# Mutating a minibinder against a DsbD N-terminal domain-containing protein

The starting design was a helical minibinder of 70 residues that lay against its target mainly through its fourth helix. The target was a thiol:disulfide interchange protein DsbD N-terminal domain-containing protein from Chloroflexota, possibly a single domain of it. All structures and binding outcomes here were computed, not measured.

Target sequence: MKKNLRFVFCLLLLLAACGSQPDLKPGSPINLASFTENSVTVTLSLELDSAGQAWLAATFTPDDPEGHVYSKDIPRDGVDGLGRPTLLELAPGSRMQAAGPLAESVPATETDLEGLLVYPAGAVTLRLPVSLPPGNGWIEESISVTYMACGSGSCWPPVIGKIVLVRVPGADAILKP

Starting binder sequence: MSEKMKEFLKILEPKLEAYYKNHPEAVEKYKGQPNKLAVYAIVQILKEEPGFEYKFGDELIKFTKWLKDN

The site consisted mostly of target loops. Binder Glu53 rested on target Leu82 and Met148 and hydrogen-bonded to the Gly83 backbone. Binder Tyr54 lay against Met148, Pro157 and Pro158 and shared a backbone hydrogen bond with Cys155. Further along the binder helix, Leu60 met target Leu82, Ile61 met Leu116, Thr64 met Asp80 and Leu113, Lys65 met Asp112, and Lys68 formed a salt bridge with Asp80. From the other helices, binder Val39 and Val43 touched Asp80, and Lys4 hydrogen-bonded to the backbone of target Gly153.

## 1. E53H

E53H is expected to hurt binding severely compared with the starting design. The glutamate had lain across target Leu82 and Met148 while bonding to the Gly83 backbone. A histidine ring may be unable to reproduce that geometry, but the variant could not be placed reliably, so its contacts were unknown.

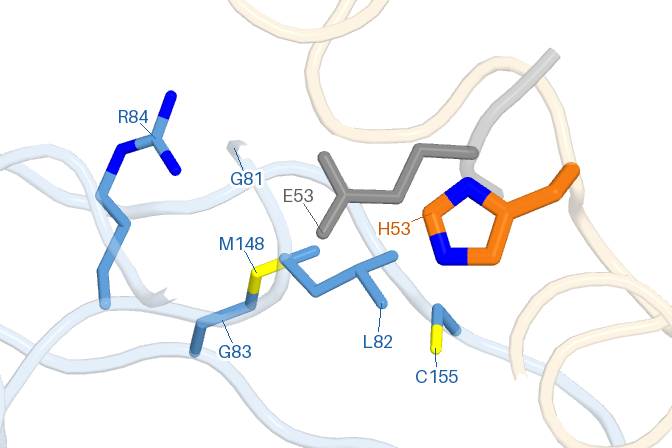
E53H, with the old side chain in gray, the new one in orange, and target residues including Leu82, Gly83, Arg84 and Met148 in blue. Here and below, any dashes link polar atoms that lie close in one sampled model; some don't hold up in repeat predictions, and the text doesn't count them.

## 2. E53I + T64Q

Together, E53I + T64Q are expected to hurt greatly. No dependable complex emerged. Isoleucine has no side-chain group to bond with target Gly83, and glutamine lengthened the residue that had fitted against target Asp80 and Leu113. Either could have been responsible, and neither was kept.

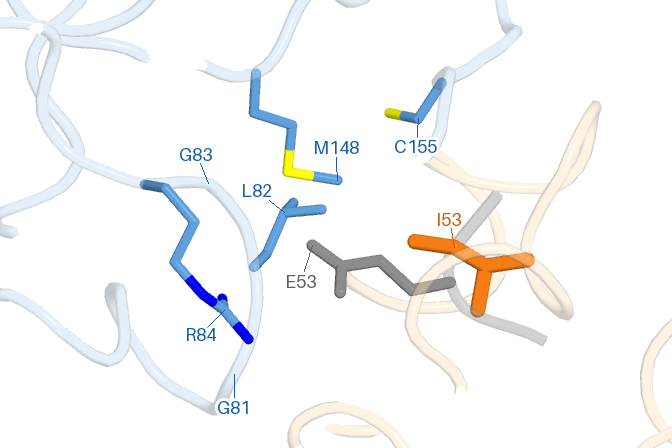
E53I beside target Leu82, Gly83, Arg84 and Met148.

## 3. V43I + I61T

For V43I + I61T, the expectation is substantial harm to binding. The binder's position became uncertain, and the pair was dropped. Binder Ile61 had touched target Leu116, a hydrophobic partner that a smaller, polar threonine would probably cover less well. The extra carbon at binder position 43, next to target Asp80, may also have mattered.

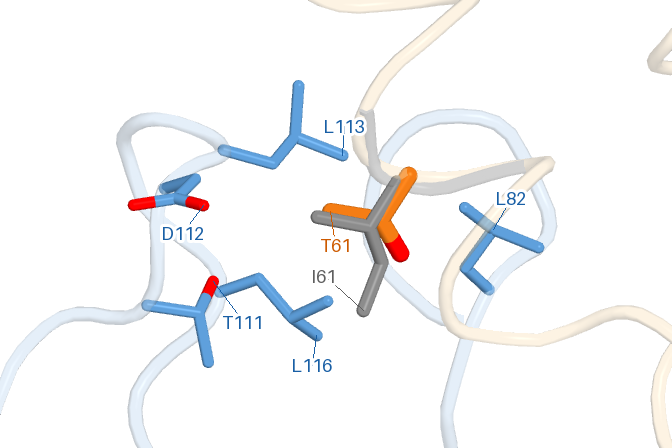
I61T laid onto the earlier design's pose, near target Asp112, Leu113 and Leu116.

## 4. E53K

E53K is expected to hurt badly, so the starting design remained the best so far. There was no trustworthy pose to inspect. Lysine reversed the charge and, like histidine and isoleucine, removed the carboxylate, suggesting that the target loop around Gly83 and Arg84 favored an acidic hydrogen-bond acceptor.

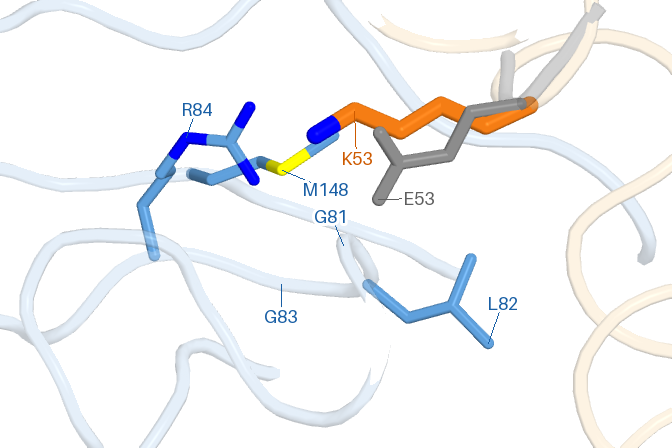
E53K superimposed on the earlier design's pose, with target Leu82, Gly83, Arg84 and Met148.

## 5. L60I

L60I is expected to help, and it became the best design so far. Isoleucine sat against target Leu82 just as leucine had, and the differences appeared nearby. Binder Leu46 gained contact with Leu82 and Lys68 with Leu113, while binder Thr64 and Lys68 stopped packing against Asp80. Moving the side-chain branch closer to the backbone may have settled the binder toward the target's leucines.

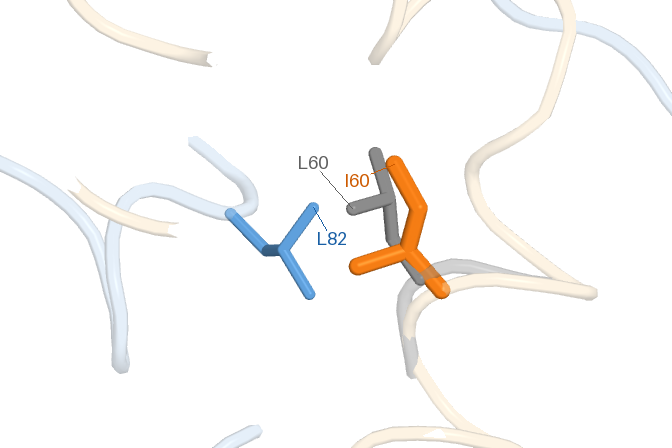
L60I next to target Leu82.

## 6. K55E + D58Y

The pair K55E + D58Y is expected to help, and both mutations were carried forward with Ile60. Binder Asp58 had only grazed target Gly153. Tyrosine reached Cys150, Gly153 and Ser154 and hydrogen-bonded to the Gly151 backbone. Glycine-rich loops leave their backbone exposed, which can suit a flat ring with a polar tip.

Binder position 55 stayed at the fringe of the interface. Tyr58 was therefore the likelier contributor, although the two mutations were not separated.

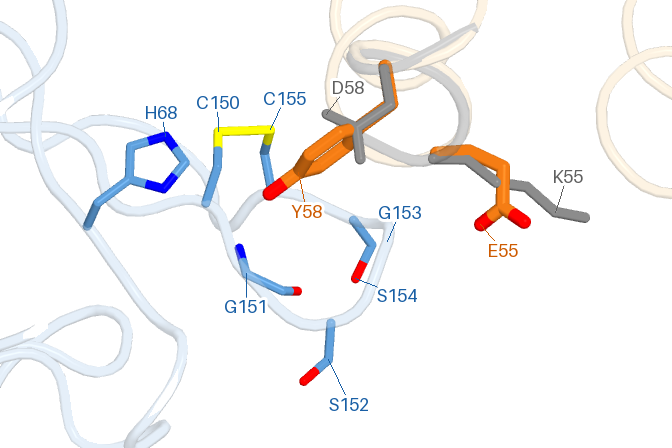
D58Y and K55E with target His68 and the stretch from Cys150 to Cys155.

## 7. G57M

On its own, G57M is expected to hurt, and it was not adopted here. Glycine had scarcely reached target Leu82, whereas methionine contacted Leu82, Met148, Cys150 and Cys155. However, binder Glu53 lost its hydrogen bond to Gly83, along with a salt bridge to target Arg84 present in the best design so far. Binder Leu46 also left Gly81. In this setting, the added hydrophobic contact apparently did not repay the disturbed polar bonds.

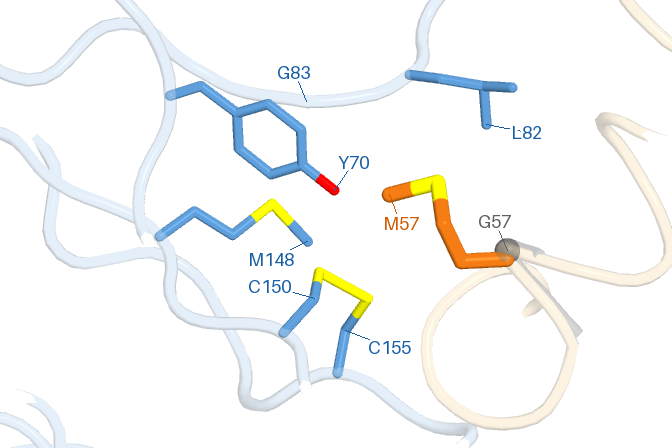
G57M among target Tyr70, Leu82, Met148, Cys150 and Cys155.

## 8. Y58D + T64I

Y58D + T64I is expected to hurt by a wide margin, and it was discarded. Restoring aspartate gave up the tyrosine's packing and hydrogen bond around target Gly151, leaving a faint touch on Gly153. Binder Ile64 met target Asp80 in place of Leu113. The Glu53 salt bridge to target Arg84 and the Leu46 contact with Gly81 also disappeared. Losing the tyrosine was a plausible cause, though its share could not be isolated.

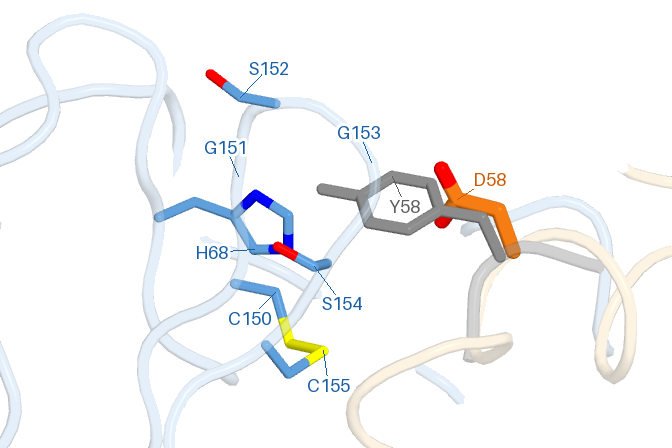
Y58D near target Cys150, Gly151, Gly153 and Ser154.

## 9. V39R + L46T + I60Y + T64F

With V39R + L46T + I60Y + T64F, binding is expected to suffer heavily. The variant found no convincing placement and was set aside. Large aromatic rings replaced the compact side chains facing target Leu82 and Leu113, which might have crowded the interface. Binder Leu46 also gave way to a smaller, polar residue, and nothing showed whether the new arginine could reach target Asp80.

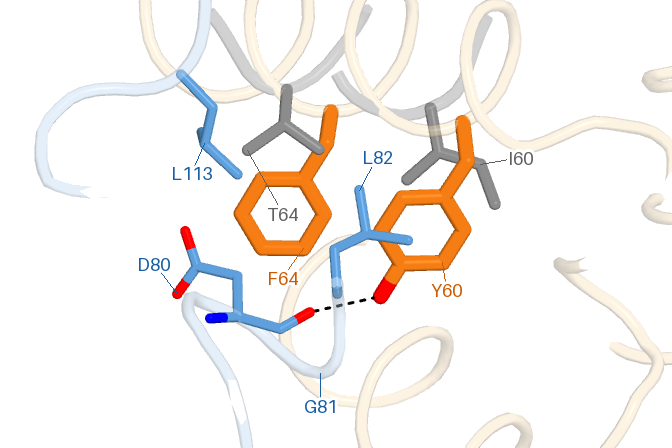
T64F and I60Y with target Asp80, Gly81, Leu82 and Leu113.

## 10. L46F + Y54F + I60D + I61N

Combining L46F + Y54F + I60D + I61N is expected to hurt sharply, and none was retained. Without a reliable complex, only the old contacts offered clues. Binder Ile60 had covered target Leu82, and Ile61 had met Asp112 and Leu116. Burying aspartate or asparagine against leucines is generally costly, but the new phenylalanines could have contributed too.

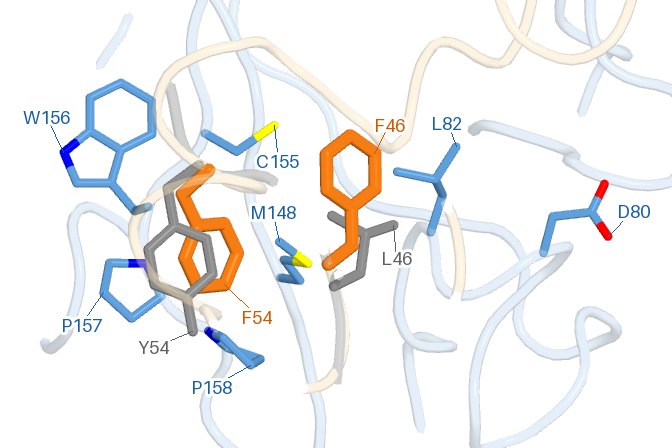
Y54F and L46F laid onto the earlier design's pose, with target Leu82, Met148, Pro157 and Pro158.

## 11. I60L

The reversion I60L is expected to hurt a great deal in this background, so Ile60 stayed. Leucine still touched target Leu82. Elsewhere, binder Tyr54 gained Trp156 and Tyr58 exchanged Ser154 for His68, while Leu46 lost Gly81 and Glu53 lost its salt bridge to Arg84. A small change of shape seemed to shift the wider interface, perhaps with the salt bridge as the main cost.

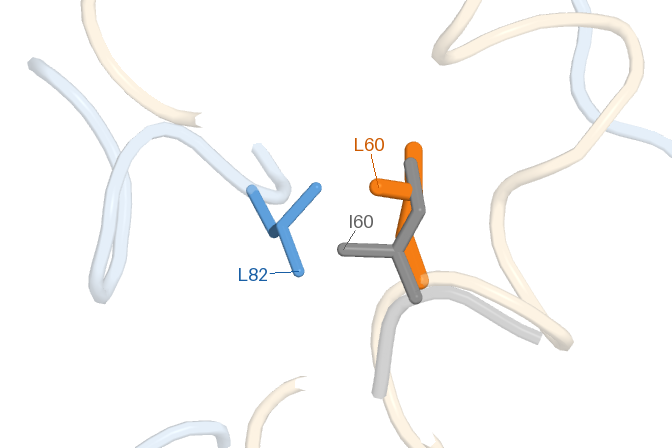
I60L facing target Leu82.

## 12. F56Y

F56Y alone is expected to hurt strongly, which left the best design so far unchanged. Neither phenylalanine nor tyrosine made lasting contact with the target, so the contacts did not explain this result.

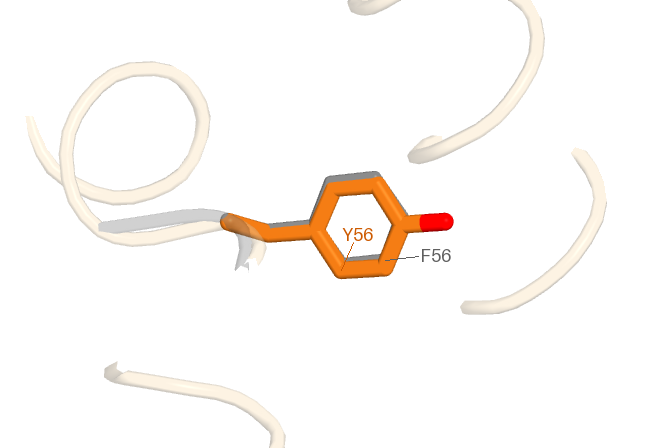
F56Y, with no target residue near enough to be drawn.

## 13. V39Q + L46R + E53Q + K68R

Severe harm is expected from V39Q + L46R + E53Q + K68R. It yielded no credible bound arrangement and went no further. Glutamine removed the charge that had paired with target Arg84, consistent with the other replacements of binder Glu53. Yet arginine also brought charge to position 46, which had faced target Gly81 and Leu82, and replaced the lysine paired with Asp80, so no single mutation could be blamed.

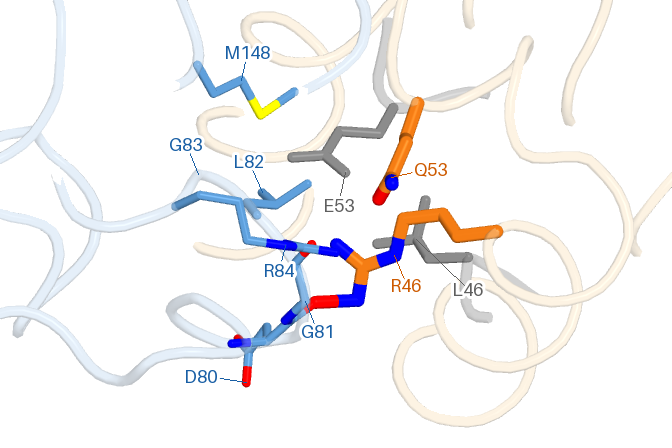
E53Q and L46R by target Met148 and the loop from Asp80 to Arg84.

## 14. V39I + F56Y + G57M + T64I

As a set, V39I + F56Y + G57M + T64I is expected to help, and all four entered the best design so far. Binder Met57 again lay against target Leu82, Met148, Cys150 and Cys155, but this time Glu53 kept its polar bonds. Binder Ile64 held Leu113 and added Asp80. Binder Tyr54 gained packing against Cys155, and Tyr58 traded Cys150 and Ser154 for His68 and Gly151. Ile39 only brushed target Asp80, and Tyr56 had no persistent contact.

G57M and F56Y had each been unfavorable alone, and T64I had belonged to an unfavorable pair. The combination may have let methionine fill the hydrophobic patch without displacing Glu53, though which mutation allowed this was unclear.

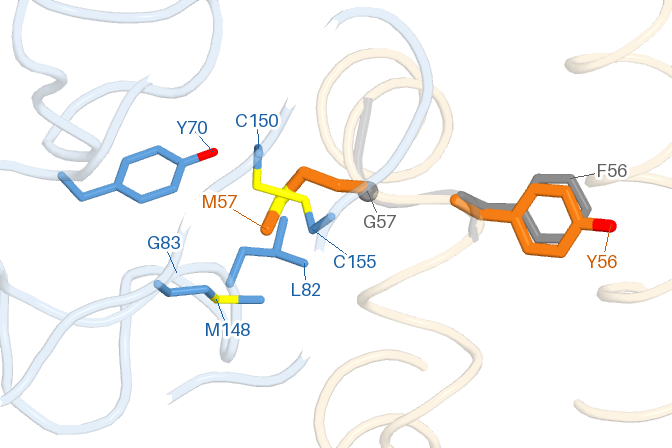
G57M and F56Y with target Leu82, Met148, Cys150 and Cys155.

## 15. L46F + Y54V

L46F + Y54V is expected to hurt greatly and was not kept. Valine preserved the backbone hydrogen bond to target Cys155 and touched Cys155, Trp156 and Pro157, but missed Met148 and Pro158. Binder Met57 also lost Met148, picking up target Tyr70. Phe46 retained Leu82 and added Gly81. Reduced coverage of Met148 and the prolines was a reasonable explanation, although an effect of Phe46 could not be excluded.

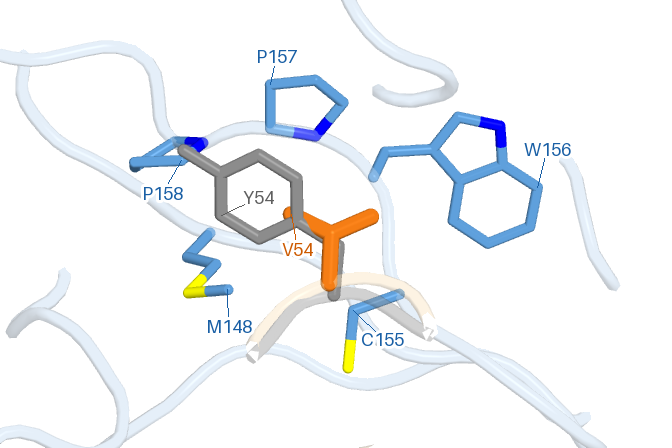
Y54V beside target Met148, Cys155, Trp156, Pro157 and Pro158.

## 16. I60L

Made in the design carrying Met57 and Ile64, I60L is expected to help, and it was kept. Position 60 remained on target Leu82. Binder Ile64 gained contact with that leucine as Leu46 lost it, and Lys68 gained Leu113. Unlike in variant 11, the Glu53 salt bridge survived. The preferred isomer thus appeared to depend on the other side chains gathered around Leu82.

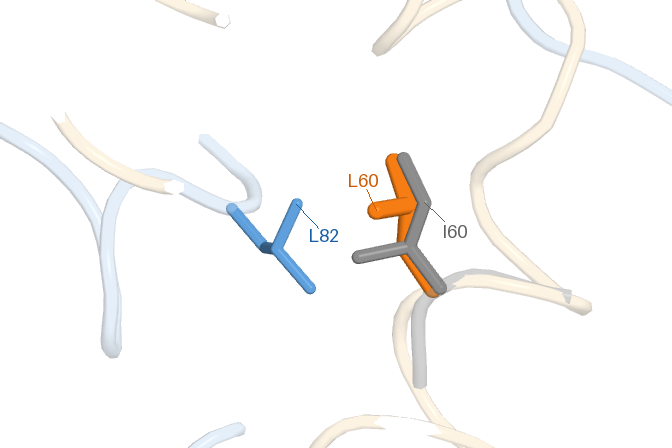
I60L alongside target Leu82.

## The final design

Variant 16 was the best overall, with predicted binding far better than that of the starting design. It carried V39I + K55E + F56Y + G57M + D58Y + T64I, with position 60 back at its original leucine, and its interface was modelled with confidence.

Final binder sequence: MSEKMKEFLKILEPKLEAYYKNHPEAVEKYKGQPNKLAIYAIVQILKEEPGFEYEYMYELIKFIKWLKDN

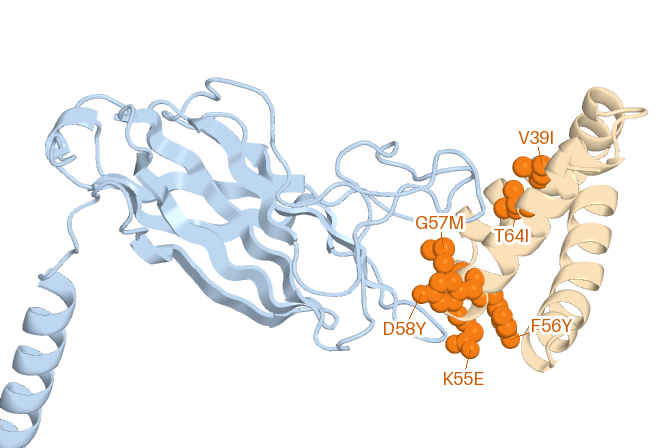
The whole final complex, with the target in pale blue, the binder in pale orange, and side chains that differ from the start as orange spheres.

## What this target wants from a binder

The predictions favored a helix with a hydrophobic middle held between salt bridges. At one end, binder Glu53 paired with target Arg84 and bonded to the Gly83 backbone. At the other, binder Lys68 paired with Asp80. Between them, binder Met57, Leu60 and Ile64 surrounded target Leu82, while Ile61 covered Leu113 and Leu116. Methionine at 57 and isoleucine at 64 were favored only as part of a set, and the choice of leucine or isoleucine at 60 depended on the background.

The favored designs also had tyrosines at binder positions 54 and 58. The first spanned target Met148, Pro157 and Pro158, and the second packed against and hydrogen-bonded to the loop around Gly151.

The predictions argued most clearly against replacing Glu53 or adding packing at the expense of its bonds. With less certainty, because those mutations came in groups, they also disfavored small side chains at 54 or 58, polar ones at 60 or 61, and bulky aromatics at 60 or 64.